# Nanobody variants against 7,8-dihydroneopterin aldolase

The target is 7,8-dihydroneopterin aldolase, an enzyme of folate biosynthesis. The site combines a short helical stretch with nearby strands and loops.

Target sequence: MTQGRLVLQGLVFHAYHGHCPEEAVLGGRFVVDVEMRLSLAEIQDDLSRTVDYAQVYERVRQEVTGQRRRLIETLADQIAERLWQSYPQLEALTVRVHKPHAPLPGLFEDVYVEVDRRRAVSRAEAS

Starting nanobody: EVQLVESGGGLVQPGGSLRLSCAASGRTSSLHKMGWFRQAPGQEREFVALIGLKDRDADYSDSAKGRFTISRDNAKNTVYLQMNSLKPEDTGVYFCAAITAGPNIKAYWGQGTQVTVSS

In silico complex, binder last:
Amino acid sequence: MTQGRLVLQGLVFHAYHGHCPEEAVLGGRFVVDVEMRLSLAEIQDDLSRTVDYAQVYERVRQEVTGQRRRLIETLADQIAERLWQSYPQLEALTVRVHKPHAPLPGLFEDVYVEVDRRRAVSRAEAS
Amino acid sequence: EVQLVESGGGLVQPGGSLRLSCAASGRTSSLHKMGWFRQAPGQEREFVALIGLKDRDADYSDSAKGRFTISRDNAKNTVYLQMNSLKPEDTGVYFCAAITAGPNIKAYWGQGTQVTVSS
């Protein structure tokens, strides 16, 4: 049984999410990572038998460039929920939303939130 | 109490270049991001380019990528937009904008400078 990860890493968007209304005036850079765990068994070089990453990208784009959110936690949760509902074959899903230019007064590398989804796994099966 | 003053707009032929400048004055110590937006007649103001505290933190709209370069001189509190390979679609009023870092986040706009690209 082939298990694998399909990853879209570093999806960059300009968007207007932010707690303060003034922050949302200029917008800023948001970066999204998506990691999907799924079985790669029986793919047979057939797009319909796996997750179409072009569709995943478009769904993420719609969420990021759609309704403005005050919190990146909310954005990340909404992206995760949409993907989780869209792809029932996923065994696990991780979504990270980065706001590397958050308007903090100091120098820093990054600010992000990470949300996870996972299907239930029996203890007997996991051992 | 930050003032932004744009300059460098004008009339240019298609394929030409312009360099916009935006000088910030007043209480500039908390400025965080600066950038450029543009507005054509009858259209909404749209994002062009944004730059943080360092040059490598620049973001561009799809229409600006590869043709425009934003840069910032922190000693002069000035941001620049080098616009190359200009097209008639680039015509509009270009506004400088800035935002401060928290906890008192404020946004500022300049008055705009006209860019016209036509033969």

All structures and binding effects here are predictions from modelled interfaces, not measurements. Numbering is sequential along each chain, without an antibody scheme.

At the start, the binder's CDR3 loop lies against target E22, E23, V25, L26 and P103, while CDR2 reaches target R29 and H101. Each candidate edits the working design, the best binder so far.

## CDR3 and CDR2 across the site

Candidate 1 combines A97D, I99S, A101T and K106F, and the predicted effect on affinity is strongly detrimental. Binder A97 and I99 originally rest against target L26, so polar replacements may suit that leucine poorly. The variant has no reliable pose to confirm this.

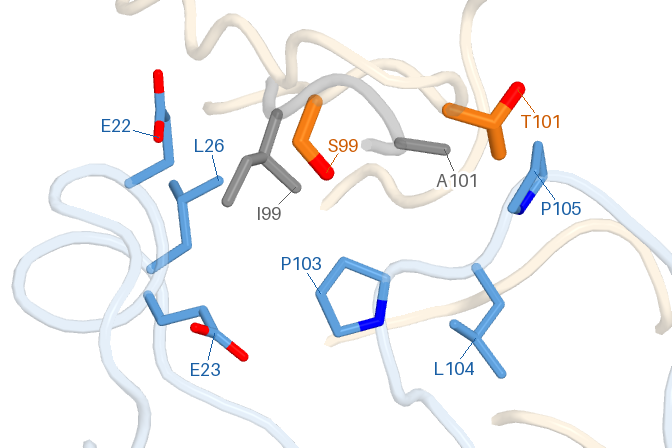
Edits A101T and I99S near target E23, L26 and P105, with old side chains gray, new ones orange and target residues blue. Only one of the repeated predictions is pictured each time, with dashes for its possible hydrogen bonds; the text follows the consensus of the predictions, so the two can differ.

For candidate 2, with R56P, D57N, D59L and T100P, the predicted binding outlook is very negative. No dependable pose emerges. Leucine cannot keep binder D59's salt bridge to target R29, and the prolines may distort the loops.

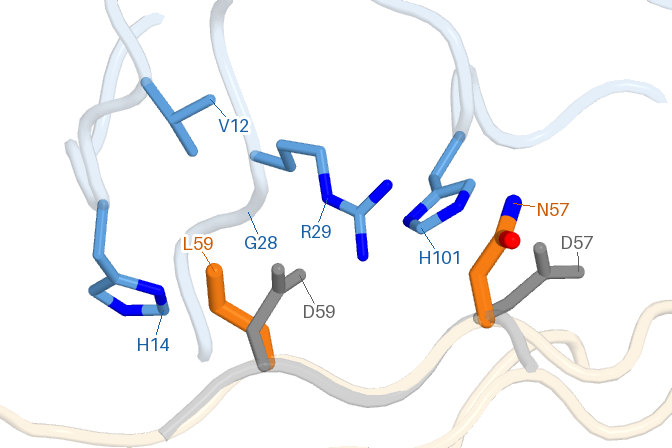
Edits D59L and D57N, laid onto the earlier pose, near target H14, R29 and H101.

If the binder takes I99L, as in candidate 3, its complex is predicted to form more readily. The side chain keeps target E23 and trades L26 for E22. Binder A107 gains a backbone hydrogen bond to target E22, while binder A101 leaves target P105. Moving the side-chain branch may help CDR3 settle against the helix. This becomes the working design.

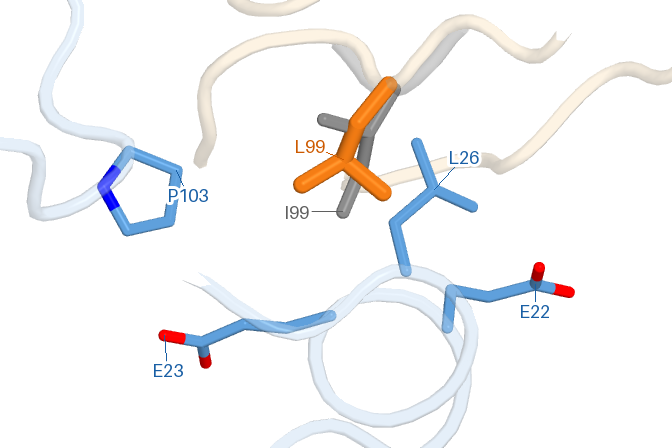
Edit I99L beside target E22, E23, L26 and P103.

## Around target R29 and H101

Candidate 4 brings D55L, A58W, D59N and G102R, with a detrimental effect on predicted affinity. Binder positions 58 and 102 keep their backbone hydrogen bonds, but position 55 loses its bond to target H101, and positions 57 and 59 lose their salt bridges to target R29. The lost charge pairing plausibly outweighs new contacts with target F13, H14 and F108.

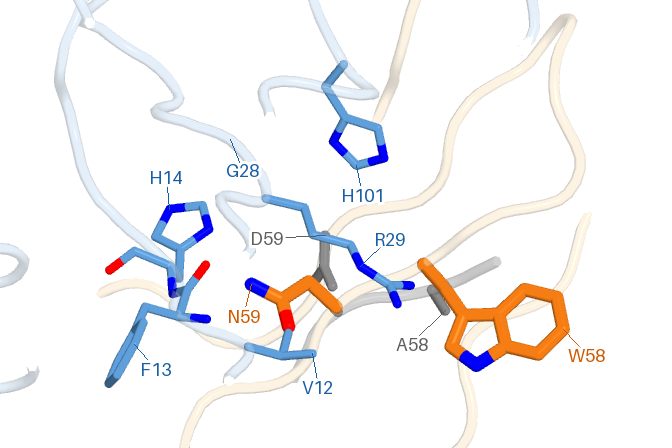
Edits D59N and A58W beside target F13, H14 and R29.

Candidate 5, with K33H and K106Y, has a negative computed binding outlook. Binder K33 hydrogen-bonds to the backbone of target G27. The shorter histidine engages target H101 instead, and binder H32 and D55 lose their bonds to that residue, suggesting competition. Binder position 106 only grazes target E22 either way, though its effect cannot be separated.

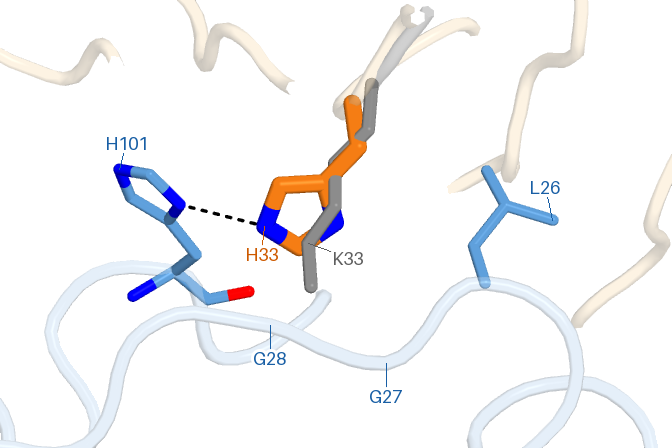
Edit K33H near target G27 and H101.

With D59E and L99A, candidate 6 is expected to form its complex far less readily. Alanine probably cannot match binder L99's packing on target E22 and E23, and a longer acid may fit differently against target R29. The pose is too uncertain to tell.

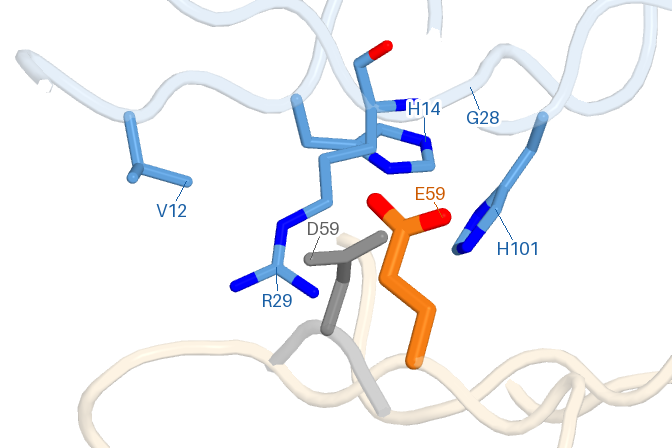
Edit D59E near target H14 and R29.

## The target helix and its neighbours

Candidate 7 carries L50R, D57E, A97G and L99F, and the modelled effect on affinity is detrimental. The binder adopts a different pose, with its R50 against target Y16 and V25 and its F99 against target P21, E22, V25 and L26. Binder positions 50 and 97 leave target L26, and position 57 leaves target R29. The new packing apparently fails to compensate.

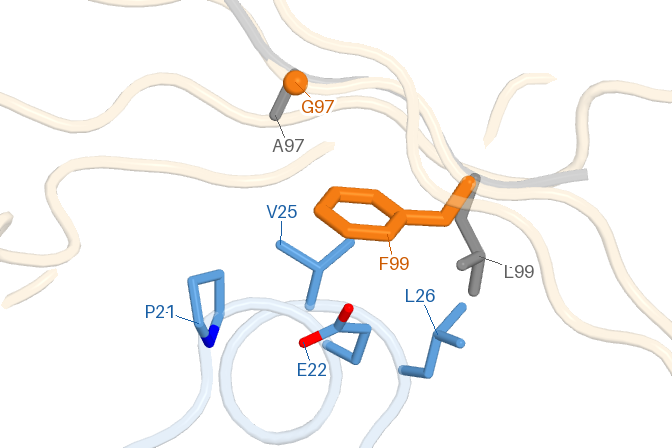
Edits L99F and A97G near target P21, E22, V25 and L26, with the old binder laid onto the new pose.

For candidate 8, D57H with I105K, the predicted outlook for binding is very negative. The variant cannot be placed reliably. It removes an acid paired with target R29 and puts a charge where binder I105 nestles among target C20, E22, E23 and P103. Despite the glutamates, that spot may prefer a hydrocarbon side chain.

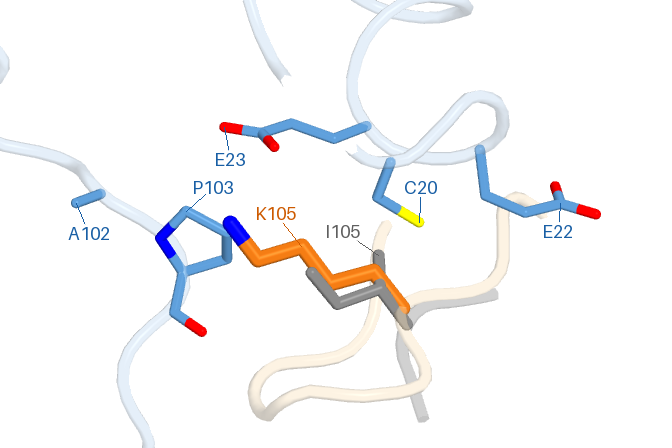
Edit I105K, laid onto the earlier pose, among target C20, E22, E23 and P103.

If the binder undergoes A107Y, as in candidate 9, the complex is predicted to form less readily. Tyrosine lies against target E22 and V25 but lacks alanine's backbone hydrogen bond to E22. Distant contacts also change, including loss of binder D57's salt bridge to target R29, so the bulky ring may shift the binder.

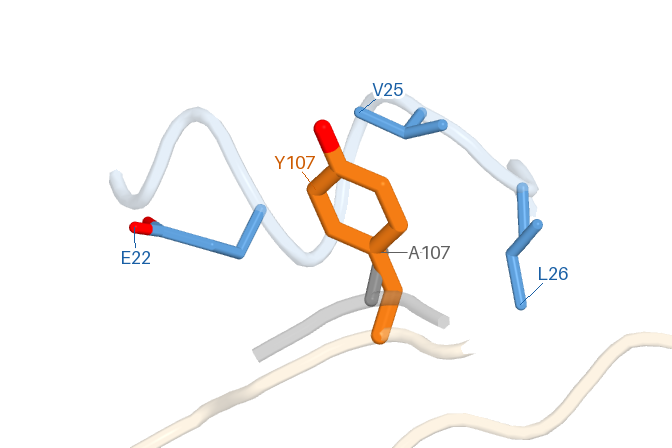
Edit A107Y beside target E22, V25 and L26.

Candidate 10 combines L99E, G102Q, K106Y and A107R, and the expected effect on affinity is severely detrimental. No trustworthy pose results. One possible cause is that binder E99 brings negative charge to where leucine touched target E22 and E23. Another is crowding of target V25 by binder R107.

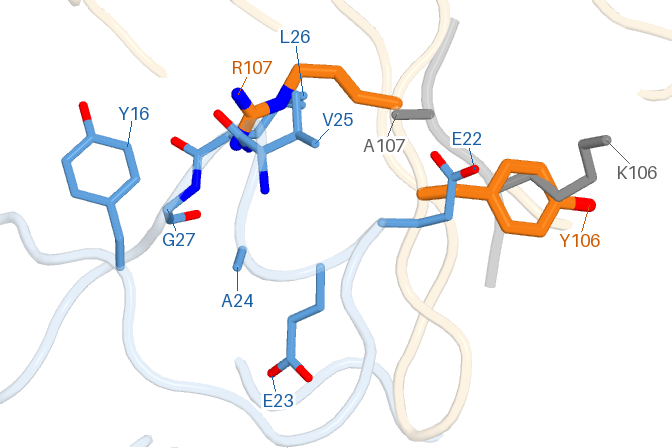
Edits A107R and K106Y, laid onto the earlier pose, near target E22, E23 and V25.

## CDR2 and the target loop from H101 to F108

Given D55G and D57S, candidate 11 is predicted to bind less readily. Binder D55's contacts with target H101 disappear, as do binder D57's salt bridge to target R29 and binder K54's packing on target L107. The serine hydrogen-bonds to target H101, which seems too little in return.

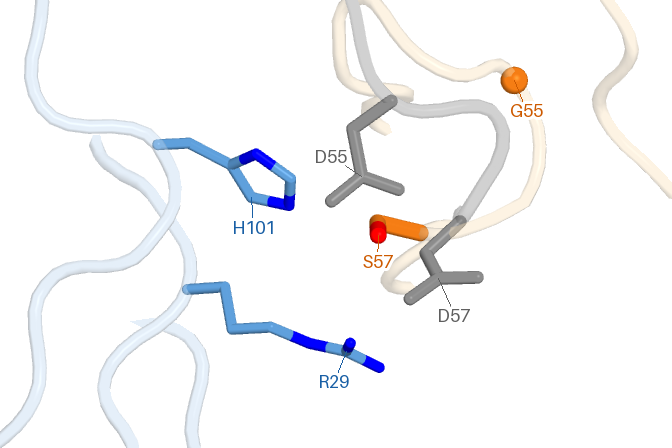
Edits D57S and D55G near target R29 and H101.

Candidate 12, with K54R and R56G, has a positive computed binding outlook. Binder R54 keeps lysine's contacts with target G106 and L107, while a hydrogen bond moves from the backbone of target L104 to that of P105. Binder W109 gains target L26, and binder D55 loses its bond to target H101. Binder position 56 has no lasting contact either way, but glycine could relax the loop, so either edit may contribute. Both enter the working design.

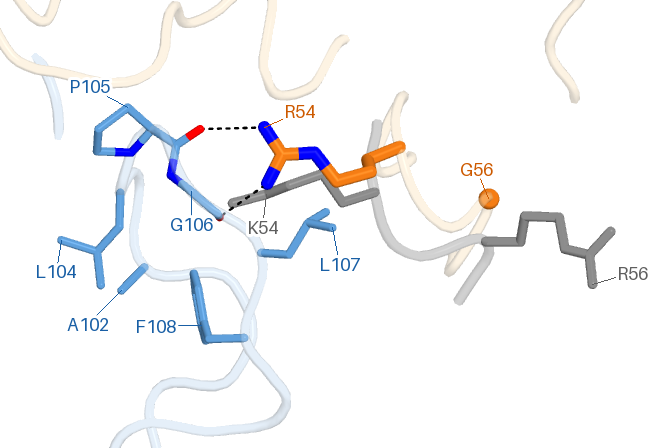
Edits K54R and R56G near target L104, P105, G106 and L107.

## From target C20 to R29

Candidate 13 makes the single edit I105A, and its predicted effect on affinity is detrimental. Isoleucine fits against target C20, E23 and P103, whereas alanine merely brushes target C20 and E22. The position appears to need enough bulk to span that gap.

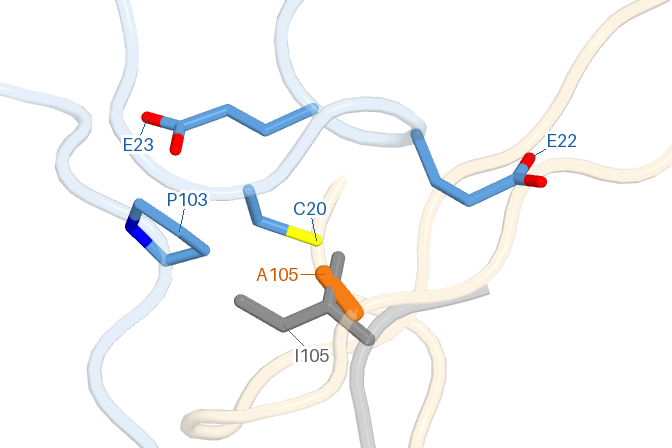
Edit I105A among target C20, E22, E23 and P103.

For candidate 14, with G52L, L99Q, I105L and A107V, the modelled binding outlook is positive. Binder L52 reaches target H101, where glycine made no stable contact, and binder L105 preserves isoleucine's packing while adding target E22. Binder V107 exchanges a backbone hydrogen bond for packing on target E22, V25 and L26. Binder Q99 only skims the surface where leucine pressed on target E23. Added nonpolar contact may explain the gain, though no edit is isolated. All four join the working design.

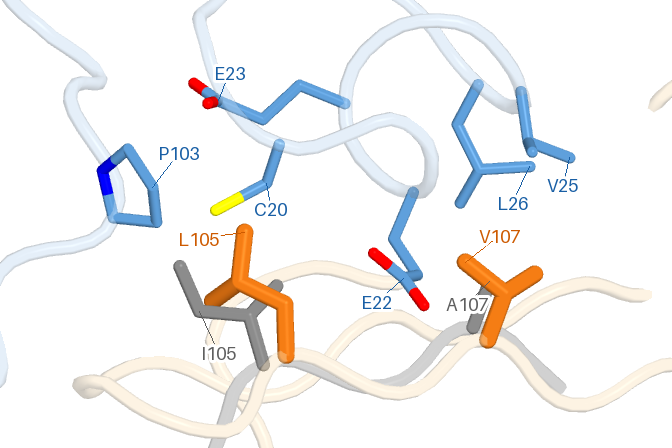
Edits I105L and A107V beside target C20, E22, V25, L26 and P103.

If the binder then takes D59E, as in candidate 15, its complex is expected to form less readily. Glutamate retains the salt bridge to target R29 and adds hydrogen bonds to that residue's backbone and to target H14. These contacts do not explain the decline.

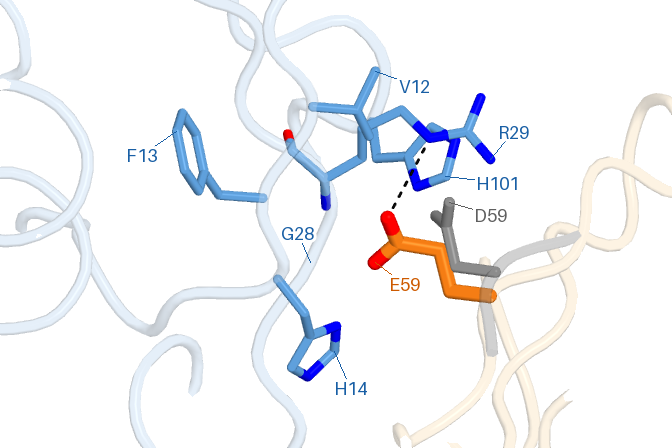
Edit D59E beside target H14, G28 and R29.

## What the target asks of a binder

The overall best is candidate 14, predicted to bind far better than the start. It carries G52L, K54R, R56G, I99Q, I105L and A107V.

Final sequence: EVQLVESGGGLVQPGGSLRLSCAASGRTSSLHKMGWFRQAPGQEREFVALILLRDGDADYSDSAKGRFTISRDNAKNTVYLQMNSLKPEDTGVYFCAAQTAGPNLKVYWGQGTQVTVSS

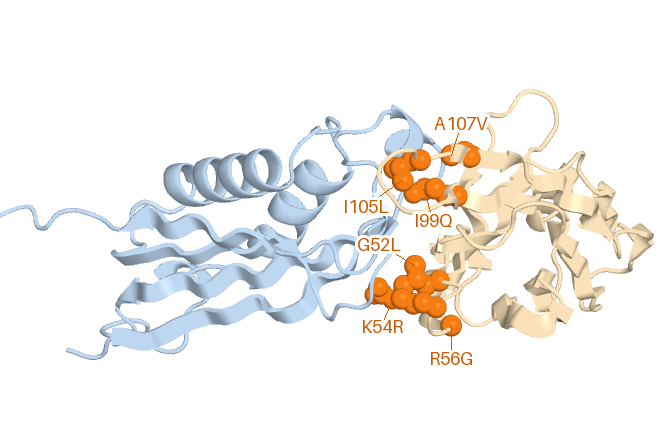
The final complex, with the target pale blue, the binder pale orange and side chains that differ from the start as orange spheres.

The predictions favor nonpolar cover for target V25 and L26, supplied by binder F37, L50, A97, V107 and W109. They also favor isoleucine or leucine at binder position 105, between target C20 and P103.

Target R29 is best served by aspartates at binder positions 57 and 59, and even glutamate falls short at 59. Binder L52 and R54, each introduced alongside other edits, meet the target loop from P100 to F108. Hydrogen bonds involving backbone atoms tie binder H32, K33, A58 and G102 to the site.

The predictions argue against alanine at binder position 105 and tyrosine at 107. More tentatively, since those edits come in groups, they discourage removing the CDR2 acids, replacing binder K33, or placing charges at binder positions 50, 97, 99, 105 and 107.